Redesigning a minibinder against D,D-heptose 1,7-bisphosphate phosphatase

The target is D,D-heptose 1,7-bisphosphate phosphatase from the Parcubacteria group.

Target sequence: MRKGVFLDRDGVINQLVTTDHWFASPYVVEDFHILPGVPEAIKILKNAGFVCVVVTNQPDIARGKFTDGDLRKIHDFMQSQLGLDGVYYCPHDEEHKCPCRKPKPGMILQAAKELEIDLSKSFVVGDRWRDVDMGPLVGCKTVLINTEATKRENKKIKADWKADNLLEAATIIARA

Starting binder sequence: QESRRERLRRILRFLERIQEFLLRLYRAYLLADDAEARFIKRILSDLMYFIQGLIVRVRRRIRFSARRDDDDDNQ

All structures and binding effects here are predictions from computer-modelled interfaces, not measurements.

The first mutant takes the starting binder as its template and makes two changes in helix 2, Lys41Phe and Val56Glu. Lys41 only grazes the target's Glu168, while Val56 rests against the target's His33. The prediction is that the pair weakens binding greatly. The mutant has no reliable placement on the target, so its contacts cannot be read. A glutamate may be costly to bury where valine made a nonpolar contact, but either change could be responsible. Both are discarded.

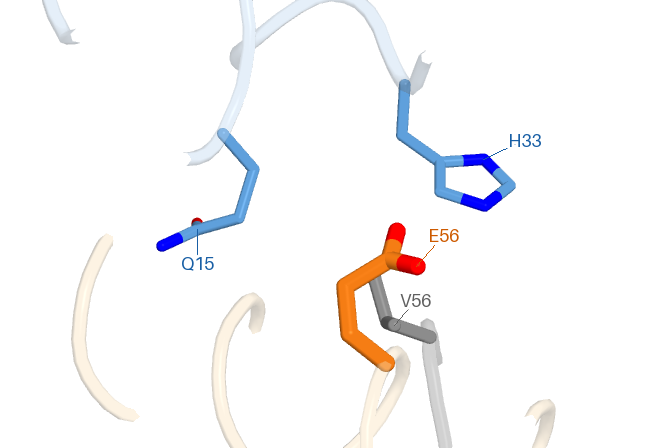
Val56Glu is shown near the target's Gln15 and His33, with the old side chain gray, the new one orange and the target's residues blue. These views use one predicted model apiece and draw its polar contacts as dashes; the text follows the consensus of the predictions, so the two can differ.

Arg59Asn shortens a helix 2 side chain that lies against the target's His33. Grafting it onto the template improves the predicted grip on the target. Asn59 still touches His33. Elsewhere, the binder's Leu23 and Arg42 gain packing against the target's Pro36 and Asp164, respectively, and the binder's Tyr49 moves its hydrogen bond from the target backbone at Asp164 to that at Gly11. A compact, neutral residue may let the helices settle more comfortably. This mutant becomes the template.

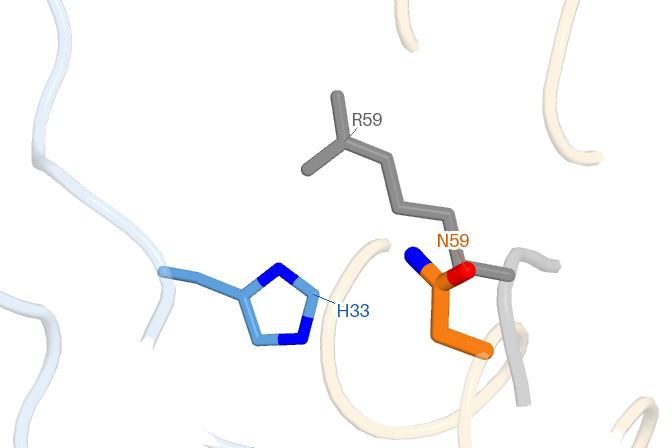
Arg59Asn is shown beside the target's His33.

The next mutant combines Arg27Lys in helix 1 with Gln52Phe in helix 2. Arg27 forms a salt bridge with the target's Glu40. Gln52 lies against the target's Gln15, Leu35 and Pro36 and hydrogen bonds to its backbone at Ile34. Relative to the template, the pair is predicted to disfavor complex formation strongly, and it is dropped. Lys27 preserves the salt bridge. Phe52 spreads onto the target's His33 and Ile34 but makes no hydrogen bond, and the binder's Arg42 loses its hold on the target's Asp164. The rigid ring may be too bulky for this loop, although its effect is not isolated.

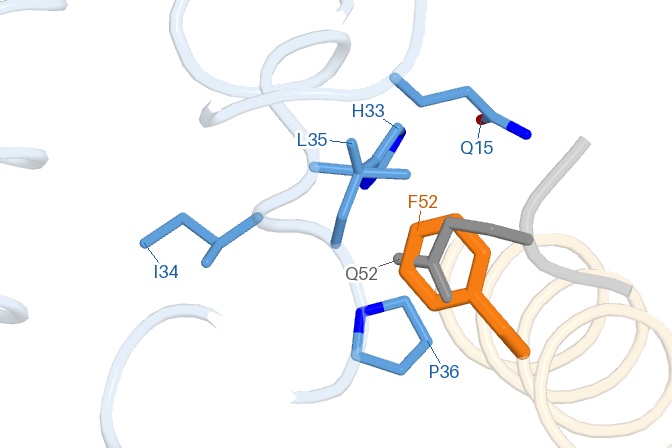
Gln52Phe is shown among the target's Gln15, His33, Ile34, Leu35 and Pro36.

Gln52Ser replaces the same glutamine, accompanied by Phe39Arg at a helix 2 position with no lasting target contact. The expectation is that these changes strengthen binding. Ser52 keeps the contact with the target's Gln15 and hydrogen bonds to its His33 instead of Ile34. The binder's Ile55 takes over from Asn59 against that histidine, and its Arg60 reaches the target's Val17. A small polar residue plausibly lets the helix sit closer. Arg39 stays clear of the target, but a contribution from it cannot be excluded. Both changes enter the template.

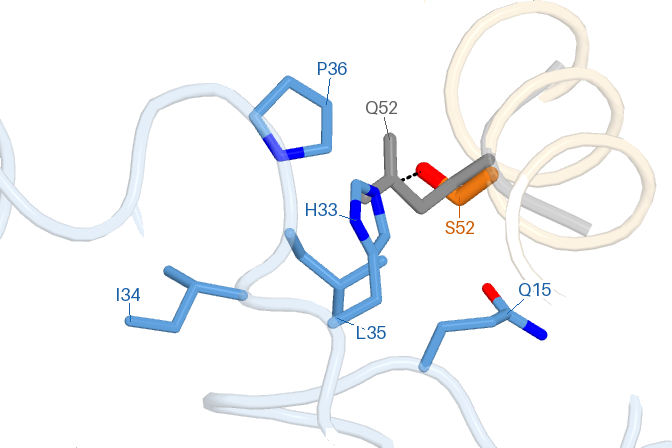
Gln52Ser is shown among the target's Gln15, His33, Ile34, Leu35 and Pro36.

Asn59His revisits a helix 2 position that, in the new template, no longer holds on to the target. Grafting it in leaves the predicted grip about the same. His59 meets the target's His33, but the binder's Ile55 loses that contact, so one interaction seems simply to replace another. The template keeps Asn59.

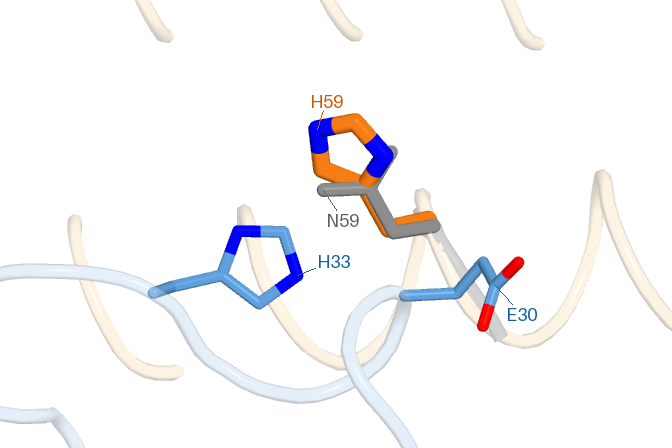
Asn59His is shown with the target's Glu30 and His33.

Arg42His and Arg68Met both fall in helix 2. Arg42 leans on the target's Asp164, whereas Arg68 has no regular partner on the target. Relative to the template, the pair seems to leave modelled complex formation unaffected, and it is not kept. His42 stays against Asp164 and adds a hydrogen bond, while Met68 remains uninvolved. The new bond may only repay the loss of arginine's positive charge near an acidic residue.

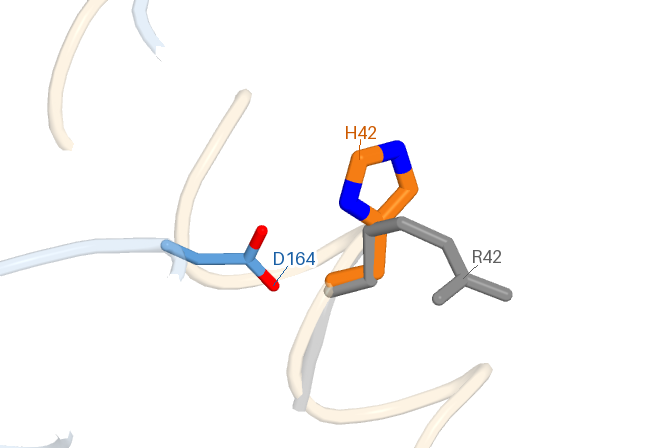
Arg42His is shown next to the target's Asp164.

Arg42His is next paired with Ser45Asn, one turn along helix 2. Both original residues meet the target's Asp164, with Ser45 hydrogen bonding to its backbone and to the neighboring Asn165. The prediction is that binding is essentially unchanged. Asn45 keeps those bonds and His42 bonds to Asp164, but the binder's Tyr49 and Arg60 let go of the target's Gly11 and Val17, respectively. Asparagine apparently can do serine's job without bringing a net gain. The template stands.

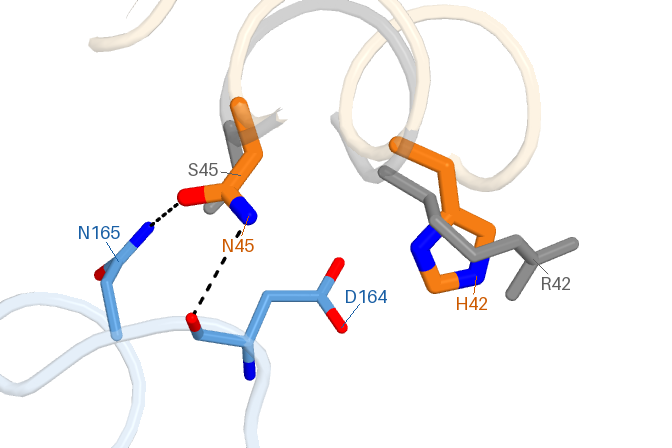
Ser45Asn and Arg42His are shown with the target's Asp164 and Asn165.

Another mutant joins Arg42His, beside the target's Asp164, to Ile18Arg, at a helix 1 position outside the interface. Grafting both onto the template makes no real difference to its computed grip. His42 again touches and hydrogen bonds to Asp164. Arg18 finds no stable partner, which probably explains why its charge adds nothing. Neither change is carried forward.

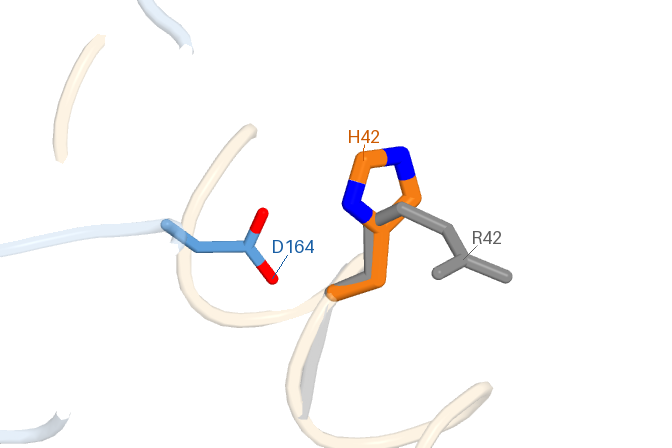
The Arg42His change is shown with the target's Asp164.

Arg42His is also combined with Arg61Gln in helix 2. Unlike Arg42, which lies against the target's Asp164, Arg61 makes no persistent contact. Relative to the template, complex formation is predicted to be unaffected. His42 forms its hydrogen bond, the binder's Ser45 gains some packing against the same aspartate, and Gln61 stays out of the interface. These adjustments seem too small to matter, and the template is retained.

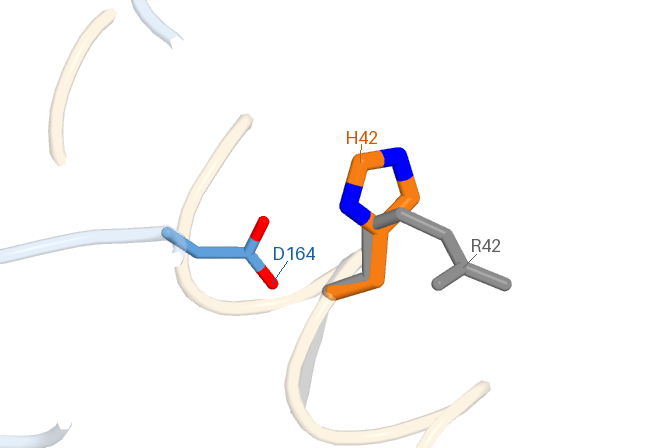
The target's Asp164 is drawn beside the binder's Arg42His.

Ile18Arg is now made alone, replacing the helix 1 isoleucine that has no regular target contact. The expectation is that it leaves binding unchanged. The arginine likewise fails to engage the target, suggesting that the interface is indifferent to whether this position is nonpolar or positively charged. Ile18 stays.

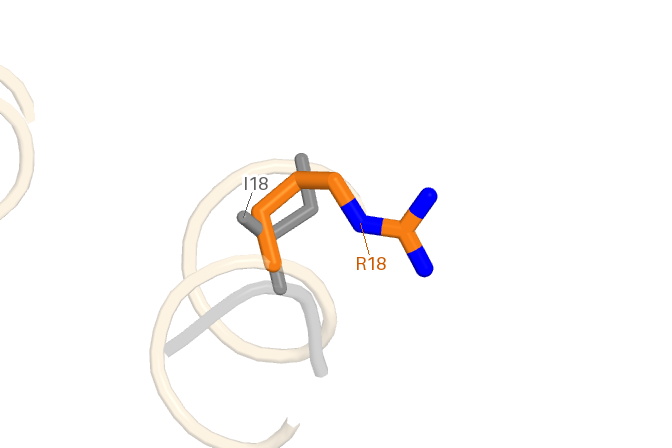
Ile18Arg is shown with no target residue near enough to draw.

Leu23Arg and Leu30Glu put charges in place of two helix 1 leucines. Leu23 covers the target's Pro36 and Gly37, and Leu30 sits against the target's Leu167 and Thr171. Grafting the pair onto the template loosens its predicted grip severely. The binder shifts: Arg23 has no lasting contact, Glu30 lies against the target's Glu40, and the binder's Gln19 and Tyr26 lose their partners. New contacts, including a salt bridge from the binder's Lys41 to the target's Glu40, do not compensate. The leucines probably anchor helix 1 on a largely nonpolar surface where charges pay heavily to shed water, though their separate shares are unknown. Both leucines stay.

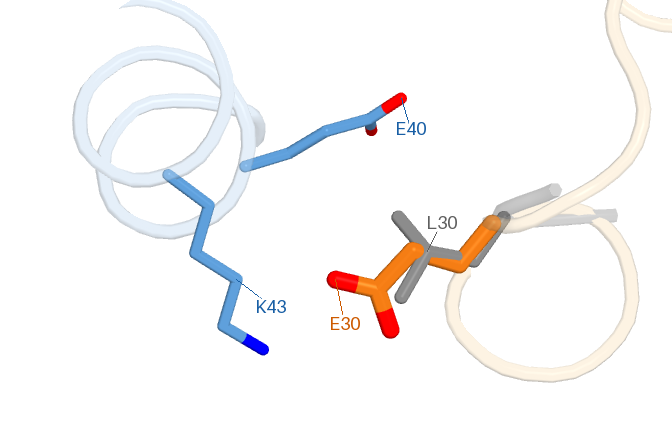
Leu30Glu is shown with the target's Glu40 and Lys43, with the old binder superimposed on the new pose.

Asp69Leu removes a charge from the far end of helix 2, where the aspartate has no settled contact with the target. Relative to the template, it seems to leave predicted complex formation unaffected. Leu69 is equally unengaged, presumably because no target surface lies within easy reach. The change is not adopted.

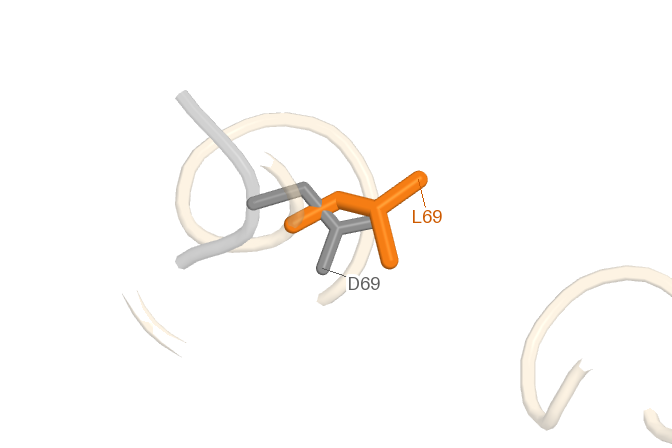
Asp69Leu is shown with no target residue close enough to include.

Arg42His is then tested by itself, at the helix 2 contact with the target's Asp164. The prediction is that binding stays about the same. His42 preserves the packing and adds its hydrogen bond, with no companion change to mask a benefit. An extra hydrogen bond need not help, since its partners may bond just as well to water. The template keeps Arg42.

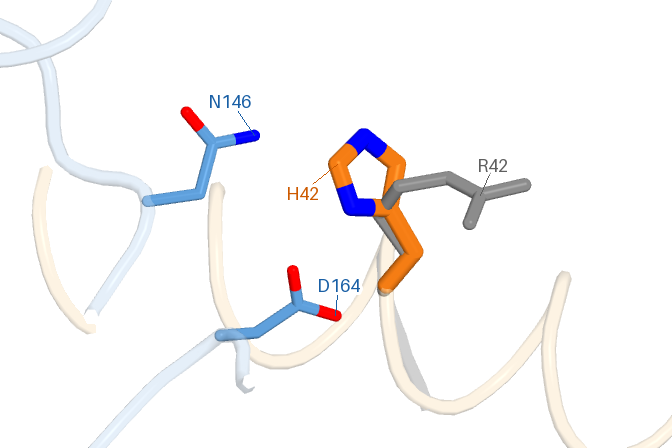
Arg42His is shown with the target's Asn146 and Asp164.

Ser45Gly and Tyr49Ile alter adjacent turns of helix 2. Ser45 hydrogen bonds to the target's Asp164 backbone and Asn165, while Tyr49 lies against the target's Leu35 and Thr147 and bonds to its Gly11 backbone. Grafting these changes onto the template loosens the modelled grip, and they are rejected. Gly45 makes no steady contact, Ile49 merely brushes the target's Gln15 and Leu35, and the binder's Arg42 parts from the target's Asp164. Lost hydroxyl groups and shorter reach are likely causes, and glycine may also destabilize the helix.

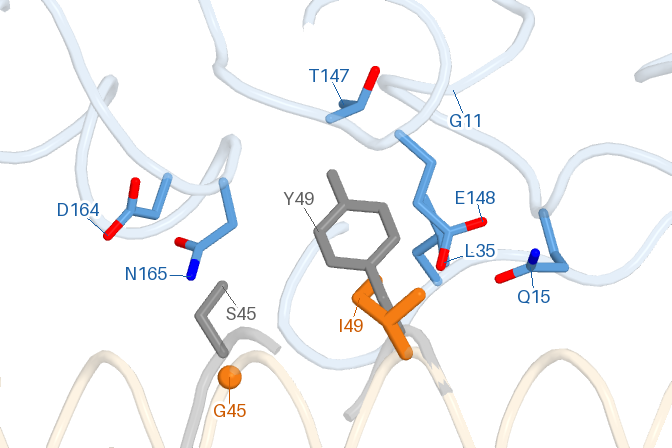
Tyr49Ile and Ser45Gly are shown with the target's Gly11, Gln15, Leu35, Thr147, Glu148, Asp164 and Asn165.

Asp33Leu changes a binder loop residue with no regular target contact, and Met48Ser shortens a helix 2 residue that rests on the target's Pro36. Relative to the template, the pair is predicted to disfavor complex formation. Leu33 only skims the target's Arg175, and Ser48 scarcely reaches Pro36. The binder's Tyr49 loses its bond to the target's Gly11, although its Lys41 gains a salt bridge to the target's Glu168. Uncovering the nonpolar proline ring is a plausible cause, but the loop change may contribute. Neither is kept.

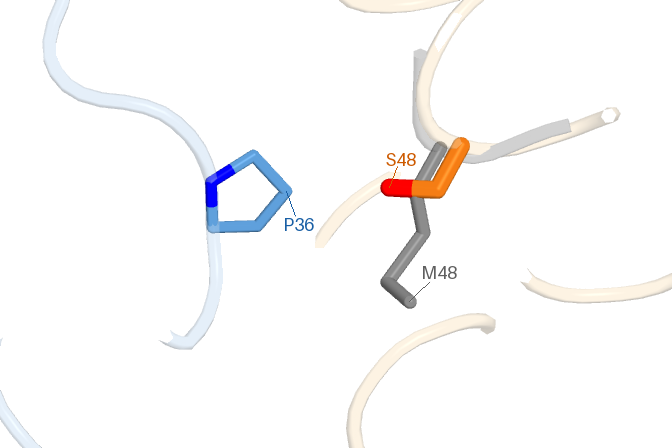
Met48Ser is shown beside the target's Pro36.

Arg27Phe replaces the helix 1 salt bridge partner of the target's Glu40, and Arg42Lys alters the helix 2 contact with the target's Asp164. The expectation is that together they leave binding about the same. Phe27 lies against the target's Glu40 and Leu167, while Lys42 still touches Asp164 but approaches the like charge of the target's Lys151. Nonpolar packing may substitute for the salt bridge, or the two changes may offset each other. The template is unchanged.

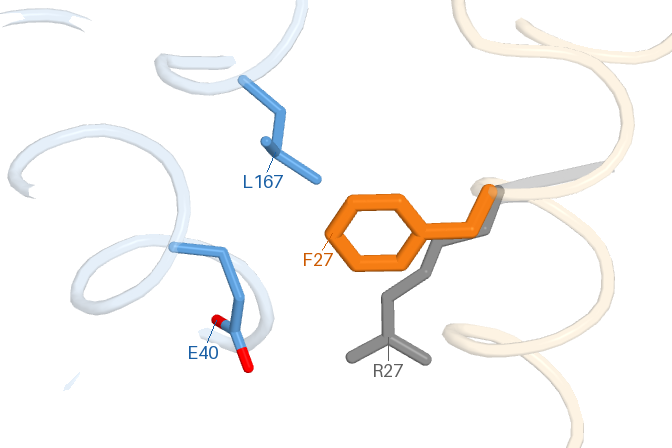
Arg27Phe is shown with the target's Glu40 and Leu167.

Leu30Tyr enlarges the helix 1 residue on the target's Leu167 and Thr171, while Tyr49Thr shrinks the helix 2 residue that reaches the target's Gly11, Leu35 and Thr147. Grafting both onto the template greatly loosens the predicted grip, and they are discarded. Tyr30 stays engaged, touching the target's Ile44 and Leu167 and hydrogen bonding to its Thr171. Thr49 loses the tyrosine's contacts and only grazes the target's Gln15. Both mutants lacking Tyr49 fare worse, which points to that residue, although neither isolates it.

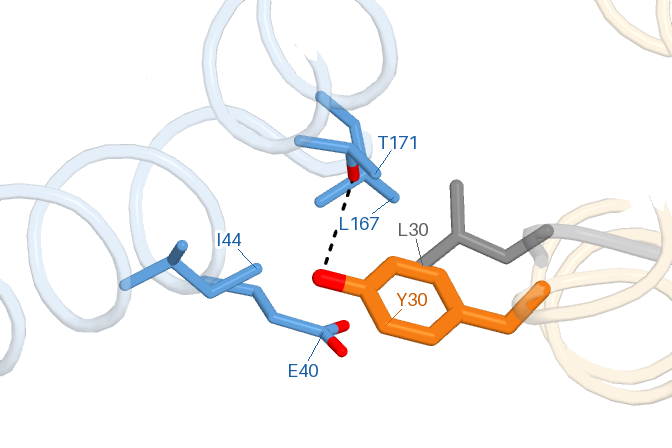
Leu30Tyr is shown with the target's Glu40, Ile44, Leu167 and Thr171.

The best design overall carries Phe39Arg, Gln52Ser and Arg59Asn. Its interface is modelled with confidence, and it is predicted to bind far better than the starting binder.

Final binder sequence: QESRRERLRRILRFLERIQEFLLRLYRAYLLADDAEARRIKRILSDLMYFISGLIVRVNRRIRFSARRDDDDDNQ

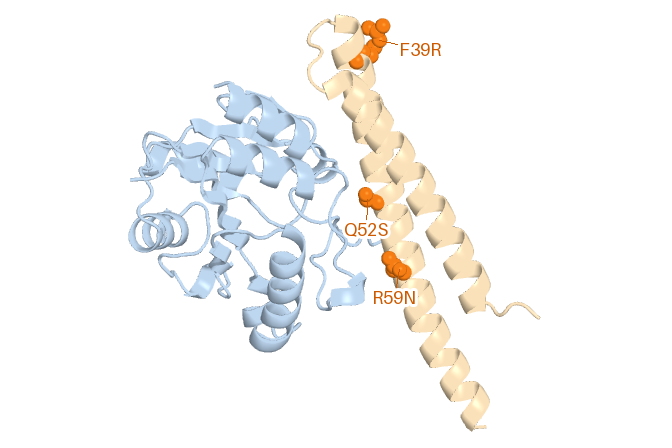
The whole final complex is shown with the target pale blue, the binder pale orange and the side chains that differ from the start as orange spheres.

Against this target, the predictions favor a binder that covers nonpolar patches and surrounds them with polar contacts. The binder's Gln19, Leu23 and Met48 gather around the target's Pro36, while its Tyr26 and Leu30 cover the target's Leu167. Binder positions 23, 30 and 48 appear best left hydrophobic. Position 49 seems to need tyrosine, which both packs against the target's Leu35 and Thr147 and reaches its Gly11 backbone. Position 45 suits a small hydrogen-bonding residue, either serine or asparagine.

Near the target's His33, the predictions favor compact binder side chains: serine at 52, valine at 56, and asparagine or histidine over arginine at 59. The binder's Arg60 and Arg63 form salt bridges with the target's Asp31, though no mutant tests them. Binder positions 27 and 42 tolerate some variation, and the changes tried at 18, 61, 68 and 69 offer no gain. Judging from paired changes, the things to avoid are charges at 23, 30 and 56, a bulky ring at 52, and cutting back the side chains at 45, 48 and 49.